# Mutating a minibinder against a YlxR family protein

The target is a YlxR family protein from Actinomycetaceae, and the sequence used here may cover just one domain of it.

Target sequence: MHVAPLPRTCVGCRAKDDRARLVRVAVDASSAVVDERRVLPGRGAWVHPDPACLARALRTRAFDRALRVRGIDVSSLHAWREAIVGGV

Starting minibinder, 89 residues: DEEGRTPAGREFFKQARIFLRFFQNLYEETARAIYRFFEENPNATLEDFKRFLESLGIPIDSIIYQKMAAYFFRKFLELARRDRRERAQ

Here is the predicted structure of the unmutated complex.
């Protein structure tokens, strides 16, 4: 019998999805950063690597809530969204 | 070493710090190394920049990392050109 990994909820669109399609975001040095290798300790947030999900999560401060750090620096996540949008 | 004291140079370092935070590197010397790379290689290609990042131990082995490197390469190249023009004024 094949057992699938537990799903995670995207903090942008609020849909459950396979962890393989989501990106972990974690706290590092007081900033919210992409943790693609899933090695950073502590609480994580999960998000689709998709401009709409990122935009919604950033606009609503969803990473603050998910990571329990009010006013967390999300500047690198904004840059990541722009990199996806400009990805030609 | 040159710190980029012009408006474009200051923006360059702001962008370099955002870039390096994404890769969990907060060392100021790494930001200065990026600045010097574009100073010394005004005609650098994206592949030149990727090799440079690998030499610093910055991973570029995933689609996410590749997109971030490409996006910031274009920003750094433009900001370095502006910084050079502003220093000449």
């Amino acid at each position: 019998m094949h057992v699938a990994p537990l799903p995670r909820t995207c903090v942008g669109c609020r849909a459950k999805d396979d962890r393989a399609r989501l990106v972990r975001v974690a706290v590092d040095a007081s900033s919210a950063v992409v943790d693609e290798r899933r090695v950073l300790p502590g609480r994580g947030a999960w998000v689709h690597p998709d401009p709409a999900c990122l935009a919604r999560a950033l606009r609503t401060r969803a990473f603050d809530r998910a990571l329990r750090v009010r006013g967390i620096d999300v500047s690198s996540l904004h840059a990541w969204r722009e990199a996806i949008v400009g990805g030609v | 070493d040159e710190e980029g004291r012009t408006p474009a140079g200051r923006e360059f370092f702001k962008q370099a710090r955002i870039f390096l935070r994404f890769f969990q590197n907060l060392y100021e010397e790494t930001a200065r190394a990026i600045y010097r790379f574009f100073e010394e290689n005004p005609n650098a290609t994206l592949e030149d920049f990727k090799r440079f990042l690998e030499s610093l131990g910055i991973p570029i082995d995933s689609i996410i990392y590749q997109k971030m490197a490409a996006y910031f390469f274009r920003k750094f190249l433009e900001l370095a050109r502006r910084d050079r023009r502003e220093r000449a004024q």

The site combines a helical stretch of the target, including S75, S76, A79 and W80, with strand residues such as V23, S31, V33 and V34. Target loops add L40 and the charged E36, R37 and D73. The binder meets this surface with helix 1, helix 4 and loop residues.

Nothing here is measured in a lab: the structures are computed, and every effect is judged from a prediction of the interface. Each round mutates the best design so far, called the reference, which is initially the starting design.

## Round 1: R21Y+Q24F

R21Y+Q24F is predicted to be strongly deleterious. In the reference, binder R21 on helix 1 forms a salt bridge with target D73 and hydrogen bonds to target S31 and the A29 backbone. Binder Q24, in the following loop, lies against target V33 and L40 and hydrogen bonds to the V34 backbone.

The mutant cannot be placed reliably on the target. The two rings may be unable to replace those polar links, but their effects cannot be separated. The reference stays.

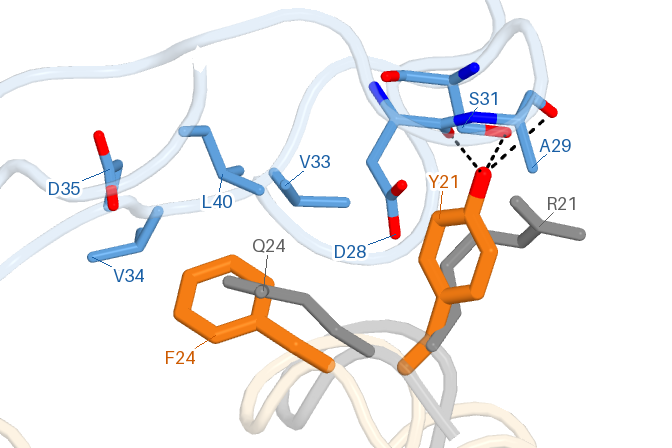
Binder mutations R21Y+Q24F, with old side chains in gray and new ones in orange, near target D28, A29, S31, V33, V34 and L40 in blue. Each close-up shows one of several predicted models, with close polar atoms joined by dashes; the discussion ignores those that don't recur across predictions.

## Round 2: I18Y

I18Y is predicted to weaken binding greatly. Binder I18, on helix 1, rests against target S75 and S76, whereas the tyrosine variant has no dependable binding mode. A long, rigid ring may not fit this close to the target helix. I18 is kept.

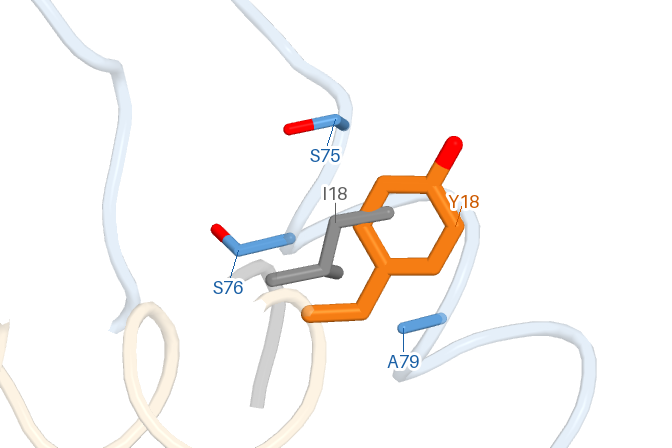
Binder I18Y beside target S75, S76 and A79.

## Round 3: E78K

With E78K, predicted binding is essentially unchanged. Neither glutamate nor lysine at this helix 4 position keeps a contact with the target, which probably explains why the charge reversal is tolerated. The mutation is not carried forward.

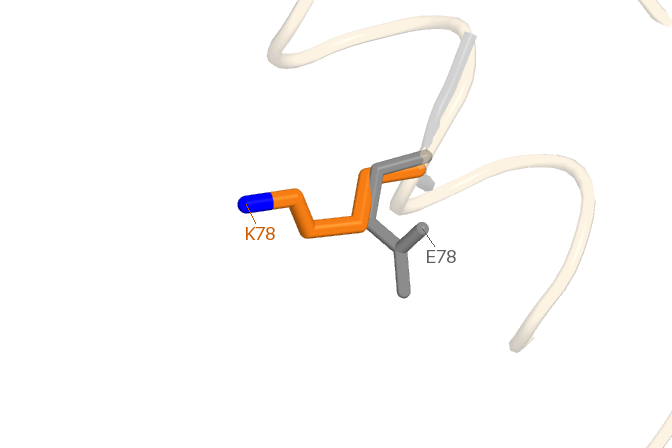
Binder E78K, with no target residue near enough to draw.

## Round 4: S62E

S62E is expected to reduce affinity. The binder's loop serine hydrogen bonds to target E36, and glutamate instead puts a negative charge beside that same carboxylate. Repulsion is the likely cost, and a new contact between binder Y65 and target E36 does not offset it. The reference keeps S62.

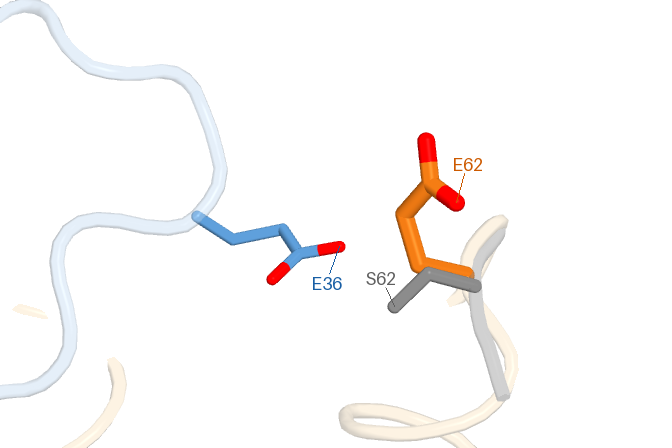
Binder S62E next to target E36.

## Round 5: Y65W

Y65W is predicted to be harmful. Both the old and the new ring, on binder helix 4, only graze target E36 and R37. Elsewhere, binder Y71 gains a hydrogen bond to target E82, while binder Q24 loses its bond to the target V34 backbone. The larger ring may shift how the binder sits, though its own contacts offer no explanation. Y65 stays.

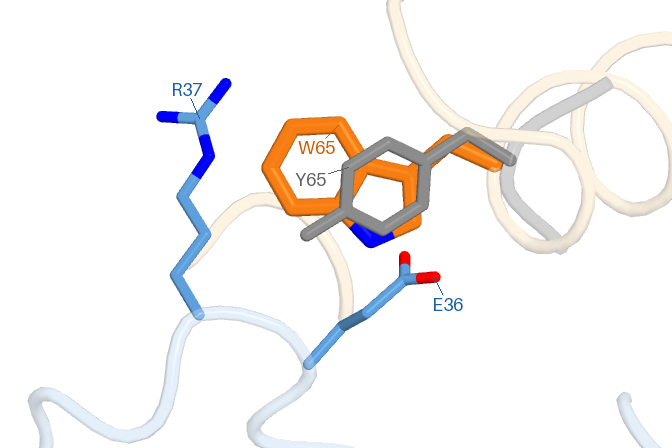
Binder Y65W with target E36 and R37.

## Round 6: F72E

Predicted binding is sharply reduced by F72E. Binder F72, on helix 4, packs against target A79, which glutamate hardly reaches. Binder I18 also loses contact with target S76, although binder R21 and Y71 gain packing against target D73 and G86, respectively. A carboxylate is probably a poor cover for the nonpolar methyl group of alanine. The mutation is dropped.

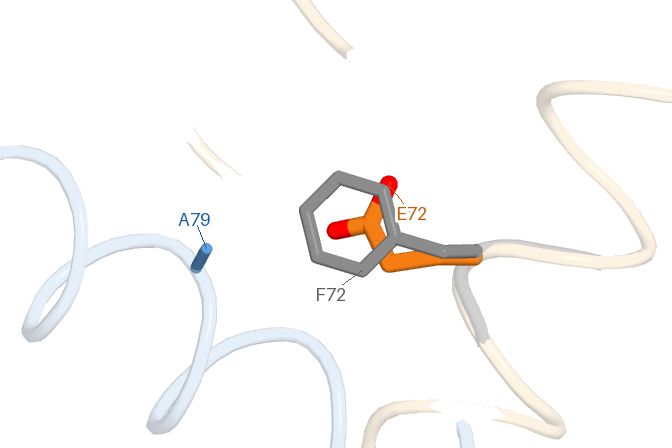
Binder F72E opposite target A79.

## Round 7: R74N

R74N is predicted to be neutral. Binder R74, on helix 4, hydrogen bonds to the backbone of target G86, and the shorter asparagine has no lasting contact. That bond, near the end of the target chain, seems to contribute little. The reference is unchanged.

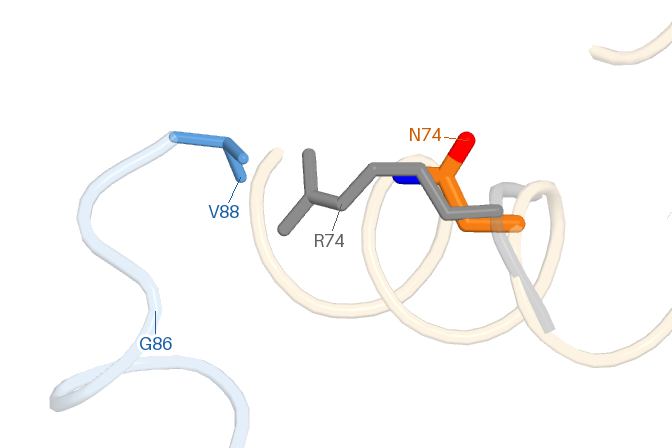
Binder R74N near target G86 and V88.

## Round 8: Q24G+D83A

Together, Q24G+D83A is predicted to be harmless. Glycine only brushes target V33, giving up the packing and hydrogen bond of binder Q24. Binder position 83, on helix 4, has no stable target contact before or after.

New hydrogen bonds appear elsewhere: backbone bonds link binder I18 and F22 to target S76, and binder Y71 bonds to target E82. These may compensate for the loss. Neither mutation is retained.

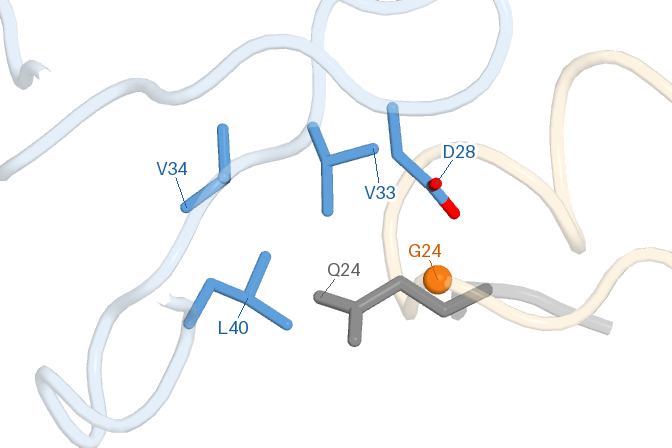
Binder Q24G with target D28, V33, V34 and L40.

## Round 9: N25K+R82E

N25K+R82E is predicted to strengthen binding greatly. Neither binder position, 25 in the loop or 82 on helix 4, holds a target contact in either design, so direct contacts do not explain the gain. The new charges might favor a suitable binder conformation, but neither mutation can be credited alone.

This design becomes the reference. In its model, binder Q24 also packs against target D28.

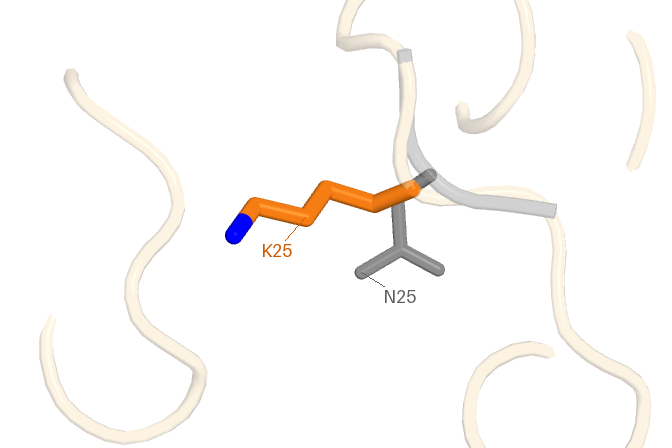
Binder N25K, with no target residue close enough to show.

## Round 10: Q24G

Made alone on the new reference, Q24G is predicted to be highly deleterious. Binder Q24 lies against target D28, V33 and L40 and hydrogen bonds to the V34 backbone, while glycine keeps only a glancing contact with D28.

The same mutation is tolerated in round 8, but there it comes with D83A, a different background and extra hydrogen bonds that do not appear here. The cost of losing this side chain therefore seems to depend on context. Q24 stays.

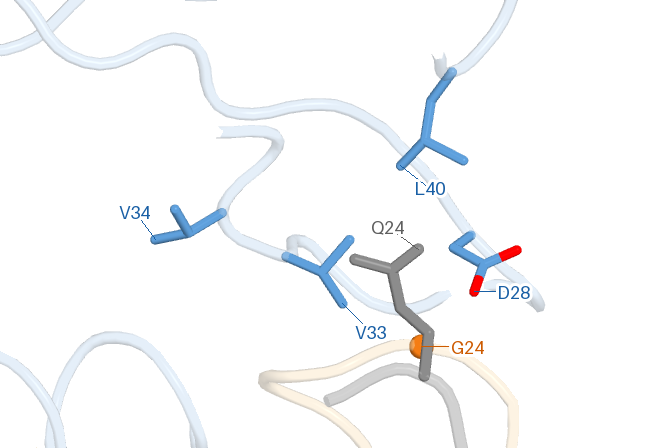
Binder Q24G facing target D28, V33, V34 and L40.

## Round 11: D61S+I64M

D61S+I64M leaves predicted binding about the same. Serine removes the salt bridge between binder loop residue D61 and target R37. On helix 4, binder I64 contacts target E36 and W80, whereas methionine reaches target V23, V34 and W80. Either both changes are minor, or the flexible methionine's hydrophobic packing balances the lost charge pair. The pair is not adopted.

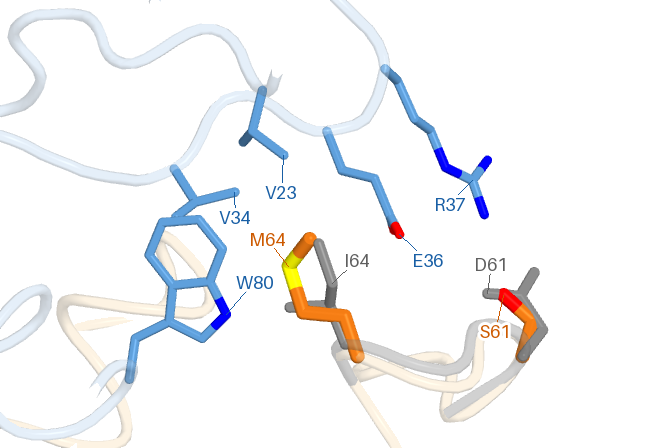
Binder D61S+I64M among target V23, V34, E36, R37 and W80.

## Round 12: I18R

I18R is predicted to weaken binding. Arginine leaves the isoleucine's partners, target S75 and S76, to lie against target A79 and form a salt bridge with E82. Binder Q24 also loses its contact with target L40. Taken with I18Y, this suggests that a compact side chain suits the position better than a larger one, even one that gains a charge pair. The reference keeps I18.

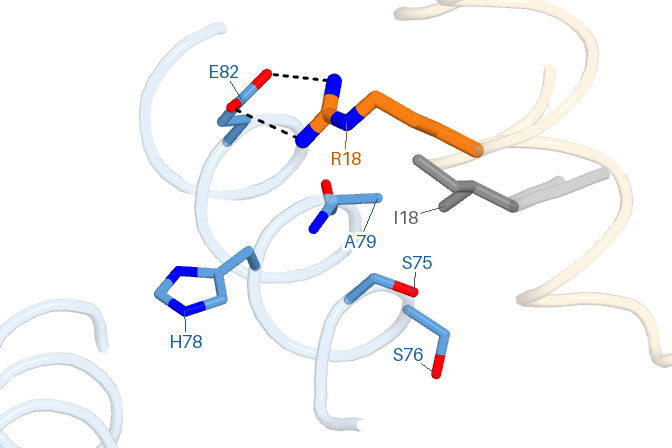
Binder I18R along target S75, S76, H78, A79 and E82.

## Round 13: R21F

R21F is expected to reduce affinity substantially. The phenyl ring packs against target D28, A29, S31 and V33, but cannot reproduce the arginine's hydrogen bond to S31 or salt bridge with D73. Binder I64 gains contact with target V23, while binder Q24 loses its packing against target D28, V33 and L40. The ring may both remove polar anchoring and displace its neighbor. R21 stays.

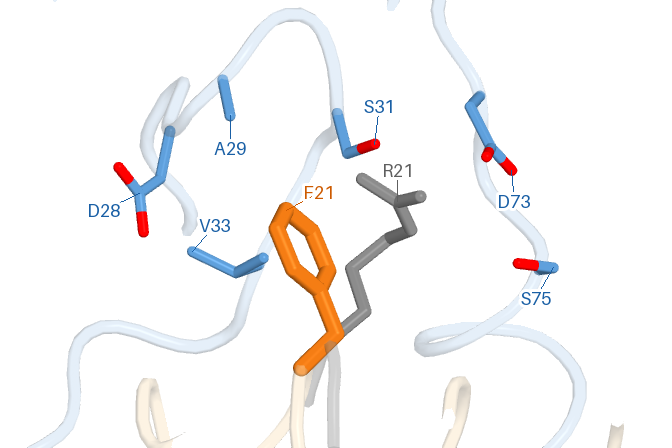
Binder R21F with target D28, A29, S31, V33, D73 and S75.

## Round 14: F72L

F72L is predicted to be very harmful. Leucine is still hydrophobic, yet it fails to hold the contact that binder F72 makes with target A79. Since glutamate also fares badly, the reach and broad face of the ring probably matter beyond nonpolar character. The mutation is discarded.

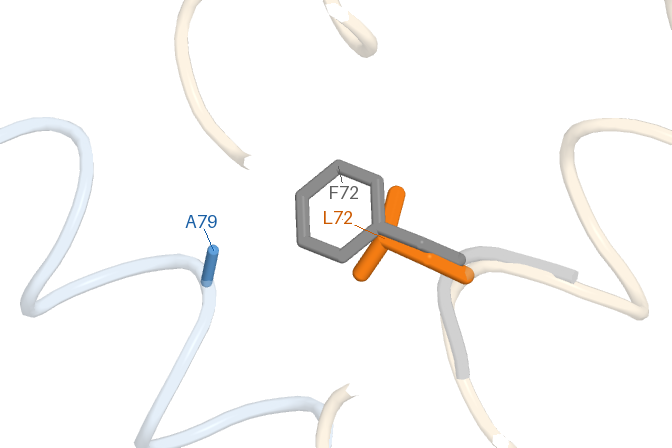
Binder F72L beside target A79.

## Round 15: F22L+F72W

Predicted binding is greatly reduced with F22L+F72W. In the reference, binder F22 on helix 1 sits against target V34, S76 and W80, and binder F72 covers target A79. The mutant's placement is too uncertain for its contacts to be read. Leucine may underfill one site, or tryptophan may crowd the other. Both phenylalanines are kept.

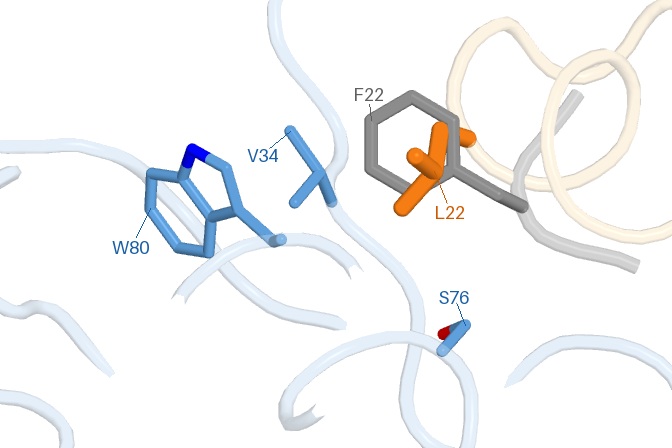
Binder F22L near target V34, S76 and W80.

## Round 16: R21N+F22T

R21N+F22T is predicted to be severely deleterious. Asparagine preserves a hydrogen bond to target S31 but loses the salt bridge with D73, and threonine only skims target V34 and S76, without reaching W80. Binder I64 picks up target V23 and V34, but binder Q24 loses its packing against target V33 and its bond to the V34 backbone. The shorter side chains probably leave this part of the site poorly held, though their shares are unknown. The reference stands.

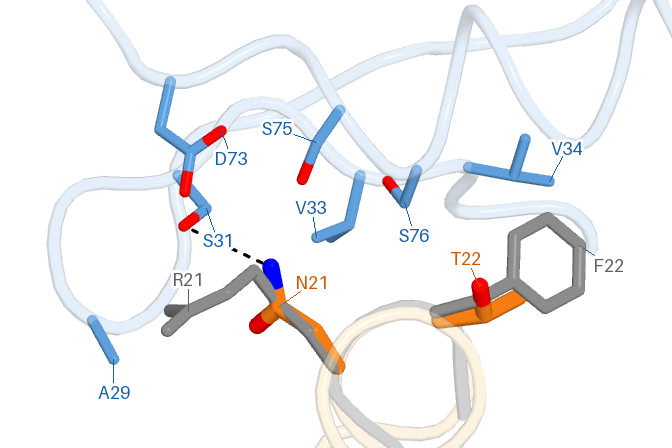
Binder R21N+F22T with target S31, V33, V34, D73, S75 and S76.

## Round 17: F23H

F23H is expected to enhance affinity. Neither residue at this helix 1 position makes a persistent target contact, and the contact gained is elsewhere, between binder I64 and target V23. That contact also appears in the unfavorable rounds 13 and 16, so it is not a sufficient explanation. The smaller, more polar histidine may subtly adjust the binder's own packing. This design becomes the reference.

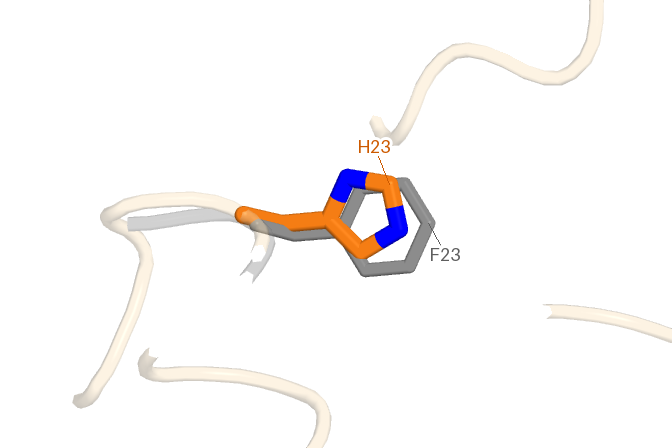
Binder F23H, with no target residue within drawing distance.

## Round 18: Q24F+I64R

Q24F+I64R is predicted to weaken binding greatly. Phenylalanine still packs against target V33 and L40, but loses the glutamine's contact with D28 and hydrogen bond to the V34 backbone. Arginine retains the isoleucine's contacts with target V23, E36 and W80 and adds a salt bridge with E36. Binder R21 also gains a bond to the target A29 backbone.

The lost hydrogen bond, or a charge placed beside hydrophobic residues, may outweigh these gains. Neither mutation is tested alone, and neither is kept.

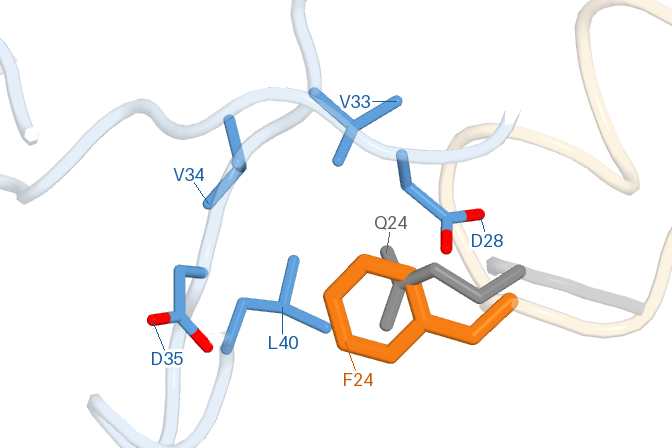
Binder Q24F with target D28, V33, V34, D35 and L40.

## The resulting design: F23H+N25K+R82E

The best design is the reference from round 17, which carries F23H+N25K+R82E. Its predicted binding is greatly improved over the start, and its interface is modelled with confidence.

Final sequence: DEEGRTPAGREFFKQARIFLRFHQKLYEETARAIYRFFEENPNATLEDFKRFLESLGIPIDSIIYQKMAAYFFRKFLELAREDRRERAQ

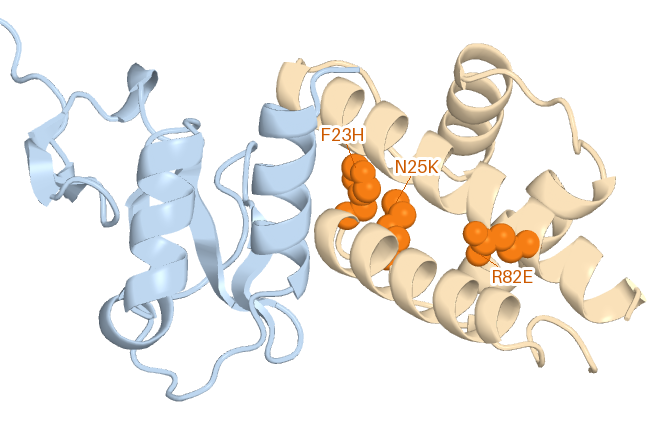
The whole final complex, with the target in pale blue, the binder in pale orange and the side chains that differ from the start as orange spheres.

## What this target wants from a binder

The predictions favor a hydrophobic center, with binder F22, I64 and M68 around target W80, and binder Y71 and F72 over target A79. Binder position 72 does best with phenylalanine and position 18 with compact isoleucine. Methionine at binder position 64 is tolerated alongside D61S, while the roles of M68 and Y71 rest on modelled contacts alone.

Around this center, the predictions favor specific polar partners: binder R21 for target D73 and S31, binder Q24 for the target V34 backbone, and binder S62 for target E36. They disfavor an acid beside target E36, larger residues at binder positions 18 and 65, and designs that put aromatic rings at binder position 21 or 24 or shrink F22, although several of these changes are seen only in pairs. An added salt bridge is no guarantee of better predicted binding. The predicted gains come from leaving the contact residues intact and changing binder positions that have no steady hold on the target themselves.